Substitutions in a minibinder against a DNA methylase

The target was a DNA methylase from Gammaproteobacteria, possibly a single domain of it.

Target sequence: MSKTTSAADLGLTLAPGDEPALFGWFLASYLFGKRISQSIAAQAWTVLYRKYGRDTPRKLLNLSWQQLVNYLGEGHYRRYDESTATRLLEVCRHLQEDYGGSFLKLRDTSADRADFERRLQTLKGVGPKTCEIFMREAGPLLFPD

Starting binder sequence: PSPKYYMNANYIKLIIRLLGQDFAEYKGEAGKLSEKERKEQLDDVILGLEFARGLIIEARKNL

The predicted pose of the binder on its target:
């Protein structure tokens, strides 16, 4: 994973109070964690986050499943587009319902960093790899020493 | 859609960099790949070039 794209590469400046940036980084961590080339994952991210402004869980939930599949396809994310669309909508629904769509609230509900990582991995399709990528940059910000 | 998303030069630069990396990985792995896998990896590079071209066309279109 030495070739993992950074938040700065995506033009994101992460801060605890910037929920759209944290969601953007989460979305990237999710897309880059699949068996798809890094350029394709970046394209799909750019279409979702930059072109169509889906920078919160609620905004992703405003898309139908078919619209999200179509957006992933516009970024050429086609090998796993349907399963990814289903899982992303489920993830966003979970974040919205349990945490108000907020990573700060997810953090504030968590007992510690390890609990935050456990809760993150309860989200559909978020495994250790996606969690590791996300926490590489978001971890120090959300859980400063 | 956001009318100025292409103005963030960082992601155009990112796409181009990742295309170079994807192609280098293809070259290093090609002997281990099936014909289908080789075609898929090269298609990903081609599609990335088309995507980058589209971003630049959008930028030019909105001068």
């Amino acid at each position: 994973m030495s070739k993992t794209t950074s938040a700065a590469d995506l033009g994101l400046t992460l801060a605890p109070g910037d929920e759209p940036a944290l969601f953007g980084w989460f979305l990237a961590s999710y897309l880059f964690g699949k068996r798809i080339s890094q350029s394709i994952a970046a394209q799909a991210w750019t279409v979702l986050y930059r072109k169509y402004g889906r920078d919160t869980p609620r905004k992703l939930l405003n898309l139908s499943w078919q619209q999200l599949v179509n957006y992933l396809g516009e970024g050429h994310y086609r090998r796993y587009d349907e399963s990814t669309a289903t899982r992303l909508l489920e993830v966003c629904r979970h974040l919205q319902e349990d945490y108000g769509g907020s990573f700060l609230k997810l953090r504030d509900t968590s007992a510690d960093r390890a609990d935050f990582e456990r809760r993150l991995q309860t989200l559909k399709g978020v495994g250790p790899k996606t969690c590791e990528i996300f926490m590489r940059e978001a971890g120090p910000l959300l859980f400063p020493d | 859609p956001s009318p100025k998303y292409y103005m963030n030069a960082n992601y155009i630069k990112l796409i181009i960099r990742l295309l170079g990396q994807d192609f280098a990985e293809y070259k290093g792995e090609a002997g281990k790949l099936s014909e289908k896998e080789r075609k898929e990896q090269l298609d990903d590079v081609i599609l990335g070039l088309e995507f980058a071209r589209g971003l630049i066309i959008e930028a030019r279109k909105n001068l």

All structures and changes in binding described here were predicted by computation, and none was measured.

The first variant made the binder substitutions p.Asn10Lys + p.Leu19Arg in helix 1. Asn10 had no steady target contact, while Leu19 rested against target Ser39. The change greatly hurt predicted binding. The variant could not be placed reliably on the target; a long, charged side chain may have fitted poorly beside Ser39, though neither substitution was tested alone.

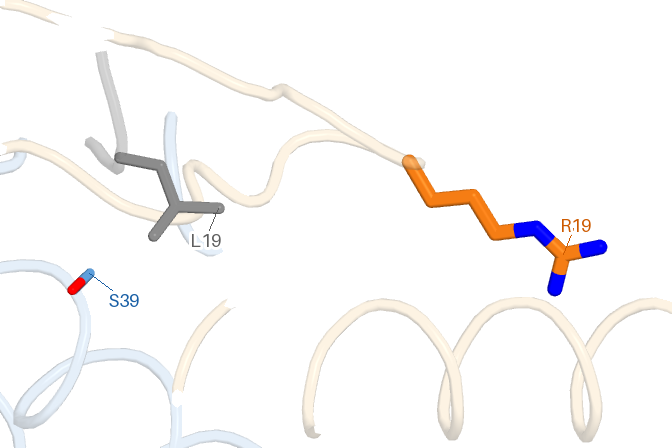
Binder p.Leu19Arg near target Ser39, laid onto the parent's pose, with the old side chain gray, the new one orange and target residues blue. These views use one predicted model apiece and draw its polar contacts as dashes; only those that persist from model to model count as bonds in the text.

Next, p.Tyr11Leu replaced a helix 1 tyrosine lying against target Thr46 and Arg50. This seemed to help modelled binding greatly, and the variant became the parent sequence, the base for further substitutions. Leucine touched the same residues, suggesting that a smaller aliphatic group suited this face of the target helix better than a phenol ring.

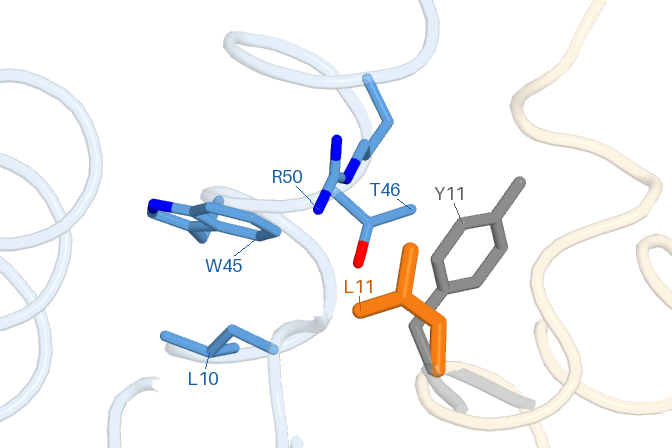
Binder p.Tyr11Leu with target Leu10, Trp45, Thr46 and Arg50.

In p.Asn10Gln + p.Phe51Tyr, the asparagine had grazed target Ala8, Asp9 and Gly11, and the helix 2 phenylalanine had nestled among target Gln43, Thr46, Val47 and His76. Relative to the parent sequence, the pair sharply lowered predicted affinity and was dropped. Gln10 hydrogen-bonded to the target's Ala8 backbone, but Tyr51 kept only Gln43. Its added hydroxyl may have been hard to accommodate in a partly nonpolar site.

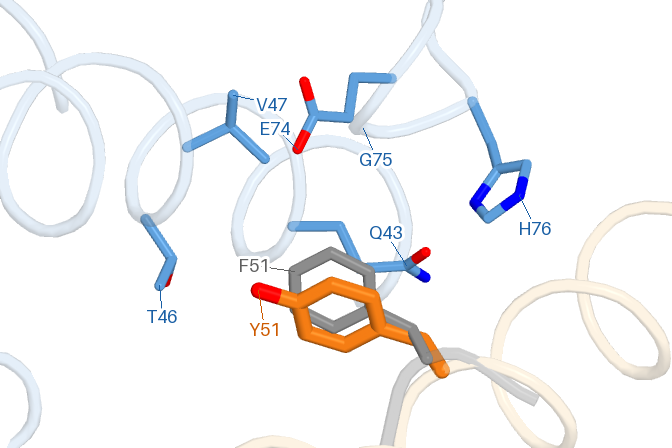
Binder p.Phe51Tyr with target Gln43, Thr46, Val47 and His76.

The substitution p.Tyr5Phe removed the hydroxyl from a helix 1 ring touching target Arg50 and Lys51. This variant was predicted to engage the target less strongly than the parent sequence and was set aside. Phenylalanine kept those neighbors and added target Thr46, so the contacts did not explain the loss.

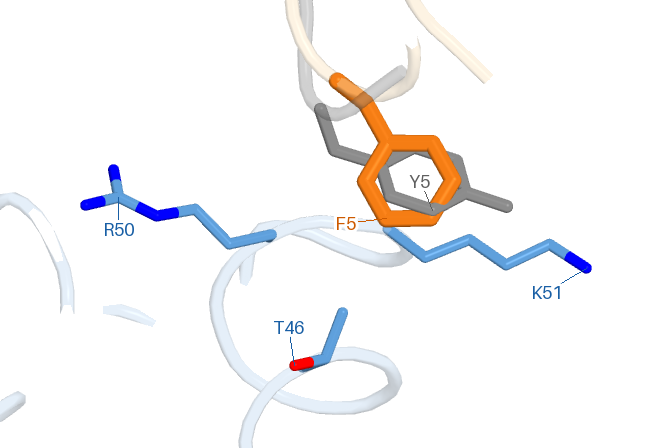
Binder p.Tyr5Phe with target Thr46, Arg50 and Lys51.

Further along helix 1, p.Gln21Thr shortened a residue that touched target Ser2 and hydrogen-bonded to the Lys3 backbone. The computed result read as a probable loss in affinity, so glutamine stayed. Threonine only brushed target Gln38, perhaps lacking the reach for the target's N-terminal loop.

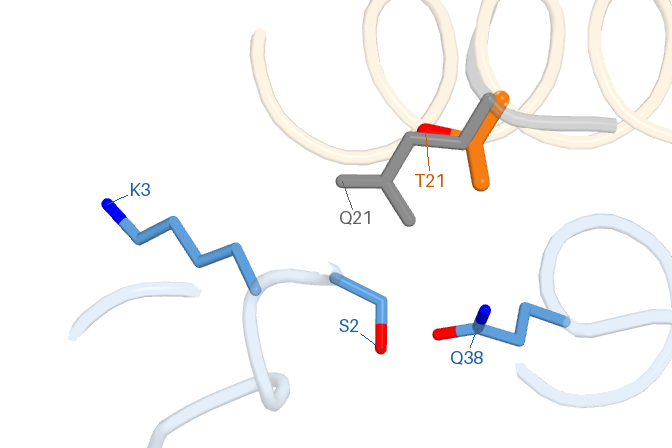
Binder p.Gln21Thr with target Ser2, Lys3 and Gln38.

With p.Leu19Val, the binder leucine against target Ser39 became smaller. The change helped predicted binding and entered the parent sequence. Valine only skimmed Ser39, while binder Asp44 gained a hydrogen bond to target Ser37 and binder Phe51 lost touch with target His76. Less bulk here may have let the binder settle differently.

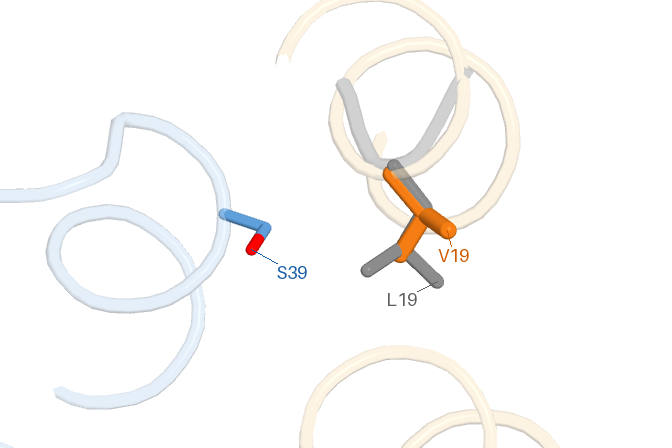
Binder p.Leu19Val with target Ser39.

The pair p.Gly28Arg + p.Leu47Asp altered a helix 1 glycine without a steady partner and a helix 2 leucine against target His76. It appeared to help modelled binding, and both substitutions were carried forward. Asp47 kept His76 and formed a salt bridge with target Arg78, a plausible source of the gain. Arg28 made no lasting target contact, but replacing a flexible glycine could have steadied the helix.

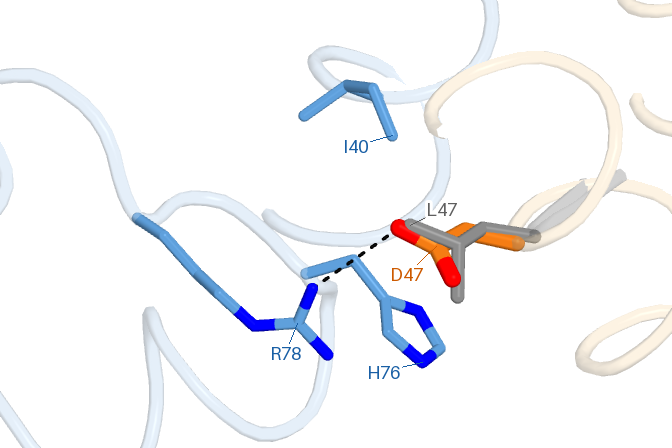
Binder p.Leu47Asp with target Ile40, His76 and Arg78.

Then p.Gln21Glu put an acid in place of the binder amide that hydrogen-bonded to the target's Lys3 backbone. Predicted affinity stayed near that of the parent sequence, which was retained. Glutamate lost the bond and only grazed target Ser2 and Lys3. Set beside the threonine result, this suggested that length or helix preference mattered more than the bond.

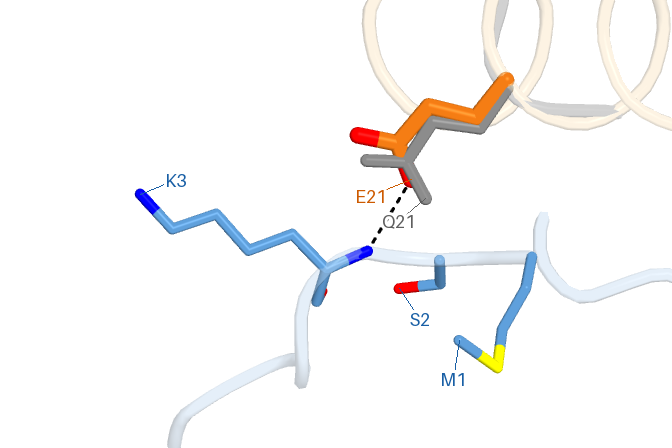
Binder p.Gln21Glu with target Met1, Ser2 and Lys3.

The substitution p.Asp47Gln neutralized the binder residue that touched target His76 and paired with Arg78. The variant was expected to bind less strongly than the parent sequence and was not kept. Glutamine touched target Ile40 and hydrogen-bonded to His76, but this apparently could not replace the salt bridge, supporting a role for negative charge here.

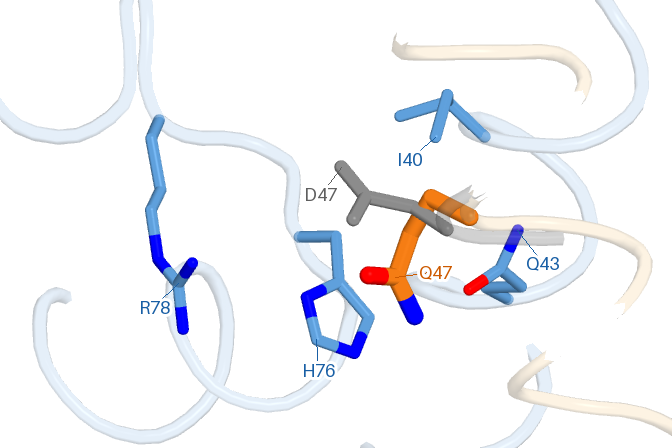
Binder p.Asp47Gln with target Ile40, Gln43, His76 and Arg78.

In p.Pro1Gln + p.Tyr5Phe, the binder's terminal proline had lain against target Lys51 and Tyr52, and its tyrosine against target Thr46, Arg50 and Lys51. The prediction suggested no real difference, and the parent sequence stood. Phe5 kept the ring's contacts, Gln1 had no steady partner, and binder Ser2 lost its backbone hydrogen bond with target Lys51. The contacts left unclear why p.Tyr5Phe was tolerated here but not earlier.

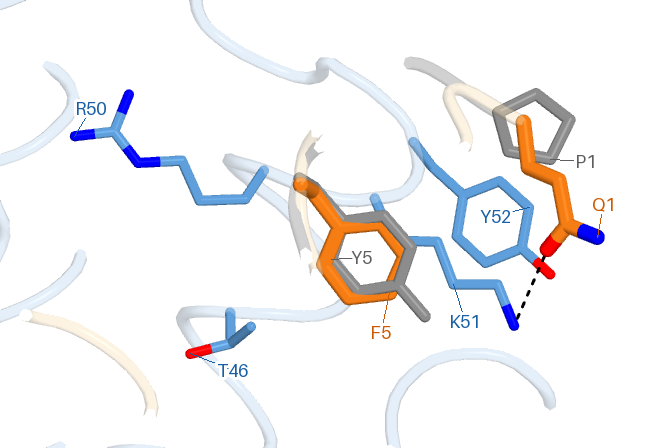
Binder p.Pro1Gln + p.Tyr5Phe with target Thr46, Arg50, Lys51 and Tyr52.

Next, p.Ile12Ala trimmed a helix 1 residue with no consistent target contact. The change helped predicted binding and joined the parent sequence. Alanine likewise stayed clear of the target. Binder Met7 gained contact with target Arg50, while binder Pro1 and Tyr5 lost target Tyr52 and Thr46, respectively, and the backbone bond from binder Ser2 disappeared. The effect was probably indirect, perhaps a shift in how the helix sat.

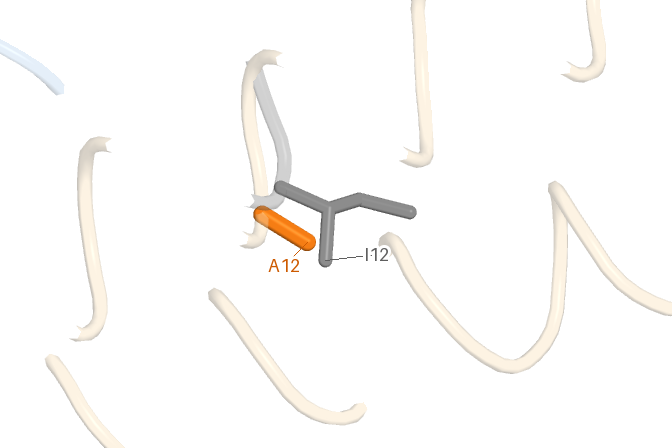
Binder p.Ile12Ala, with no target residue near enough to draw.

On helix 2, p.Asp47His + p.Phe51Leu replaced both the acid paired with target Arg78 and the ring among target Gln43, Thr46, Val47 and His76. This seemed to hurt modelled binding severely and was discarded. His47 hydrogen-bonded to target Gln43 and the Glu74 backbone but made no salt bridge, and Leu51 lost Val47 and His76. Either loss could have contributed.

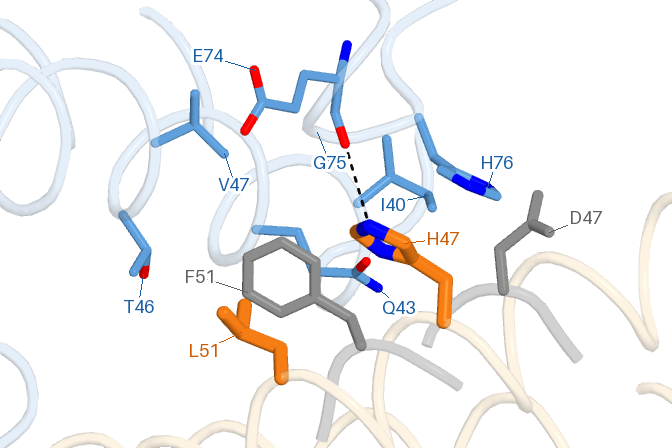
Binder p.Asp47His + p.Phe51Leu with target Gln43, Thr46, Val47, Glu74 and His76.

The pair p.Leu14Gln + p.Asp22Ser changed helix 1. Leu14 had touched target Thr5, Asp9 and Leu10, while Asp22 had sat against target Ser37 and hydrogen-bonded to the Gln38 and Ser39 backbone and the Ser39 side chain. Predicted affinity fell below that of the parent sequence, so neither was kept. Gln14 retained only Asp9, and Ser22 lost the hydrogen bonds. An aspartate can cap the exposed backbone amides at the start of a helix, so lost capping of the target, lost nonpolar packing or both may have been responsible.

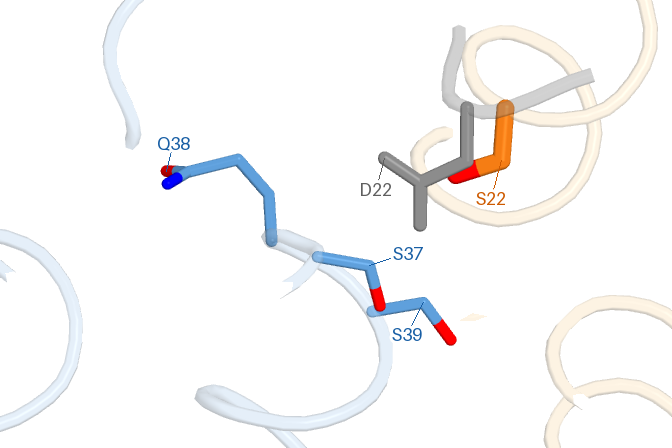
Binder p.Asp22Ser with target Ser37, Gln38 and Ser39.

In p.Ile15Tyr + p.Val19Tyr, rings replaced helix 1 residues that touched target Gln43 and skimmed target Ser39, respectively. The variant was predicted to engage the target far less strongly than the parent sequence and was dropped. No dependable bound arrangement emerged. Crowding against the target helix seemed plausible, given how arginine and valine had fared at position 19.

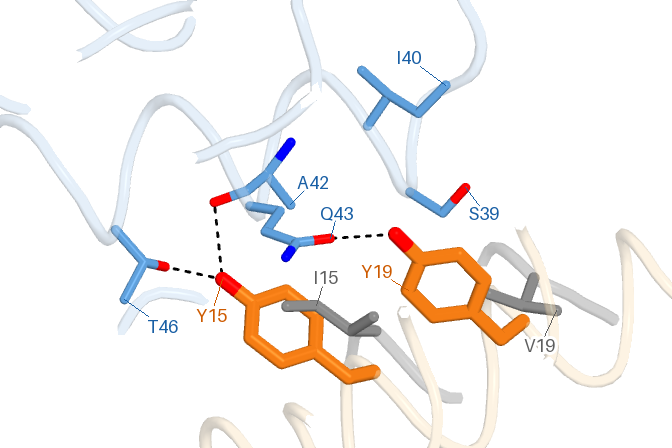
Binder p.Ile15Tyr + p.Val19Tyr with target Ser39, Ile40, Ala42, Gln43 and Thr46.

The substitution p.Glu40Asp shortened a helix 2 acid resting against target Arg79. The computed result was probably no real change in affinity, and glutamate stayed. Aspartate scarcely reached Arg79, implying that this contact contributed little.

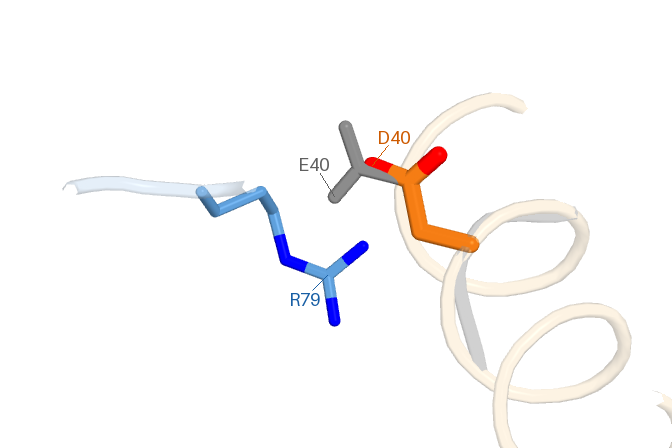
Binder p.Glu40Asp with target Arg79.

On its own, p.Phe51Leu removed the binder ring lying among target Gln43, Thr46, Val47 and His76. The change badly hurt predicted binding and was rejected. Leucine held only Gln43, and new contacts elsewhere, including binder Ile15 with target Ala42, did not compensate. The broad, nonpolar ring seemed necessary to span this patch.

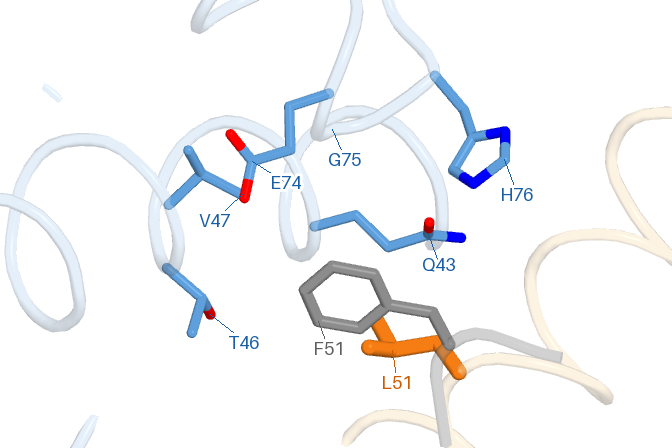
Binder p.Phe51Leu with target Gln43, Thr46, Val47 and His76.

With p.Asp44Gln, an amide replaced a helix 2 acid that touched target Ile40, hydrogen-bonded to Ser37 and formed a salt bridge with Arg79. This seemed not to matter for modelled binding, and the parent sequence was retained. Gln44 kept only Ile40, while binder Asp22 gained a hydrogen bond to target Ser37, which may have offset the losses.

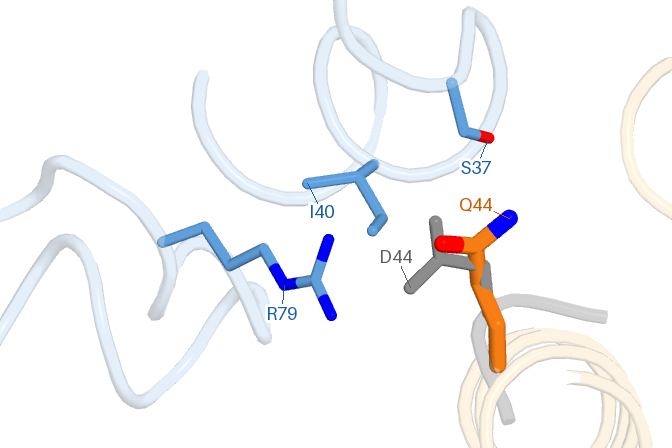
Binder p.Asp44Gln with target Ser37, Ile40 and Arg79.

The best design overall carried p.Tyr11Leu + p.Ile12Ala + p.Leu19Val + p.Gly28Arg + p.Leu47Asp. Its interface was modelled with confidence, and it was predicted to bind far better than the starting sequence.

Final binder sequence: PSPKYYMNANLAKLIIRLVGQDFAEYKREAGKLSEKERKEQLDDVIDGLEFARGLIIEARKNL

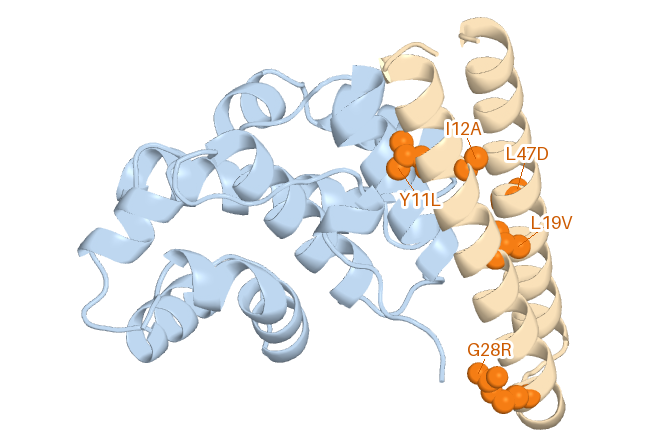
The whole final complex, with the target pale blue, the binder pale orange and side chains that differ from the start shown as orange spheres.

On binder helix 2, the predictions favored phenylalanine at 51, spanning target Gln43, Thr46, Val47 and His76, and aspartate at 47, paired with target Arg78. On helix 1, they favored leucine over tyrosine at 11 beside target Arg50, small residues at 12 and 19, and glutamine or glutamate over threonine at 21. They also supported keeping binder Leu14 against target Leu10 and binder Asp22 at the backbone of target Gln38 and Ser39, although these were only changed together. The binder acids at 40 and 44, near target Arg79, each tolerated a substitution. The predictions argued against leucine or tyrosine at 51, losing the charge at 47 and bulky residues around 15 and 19, with the evidence on tyrosine at 51 and on bulk coming only from paired substitutions.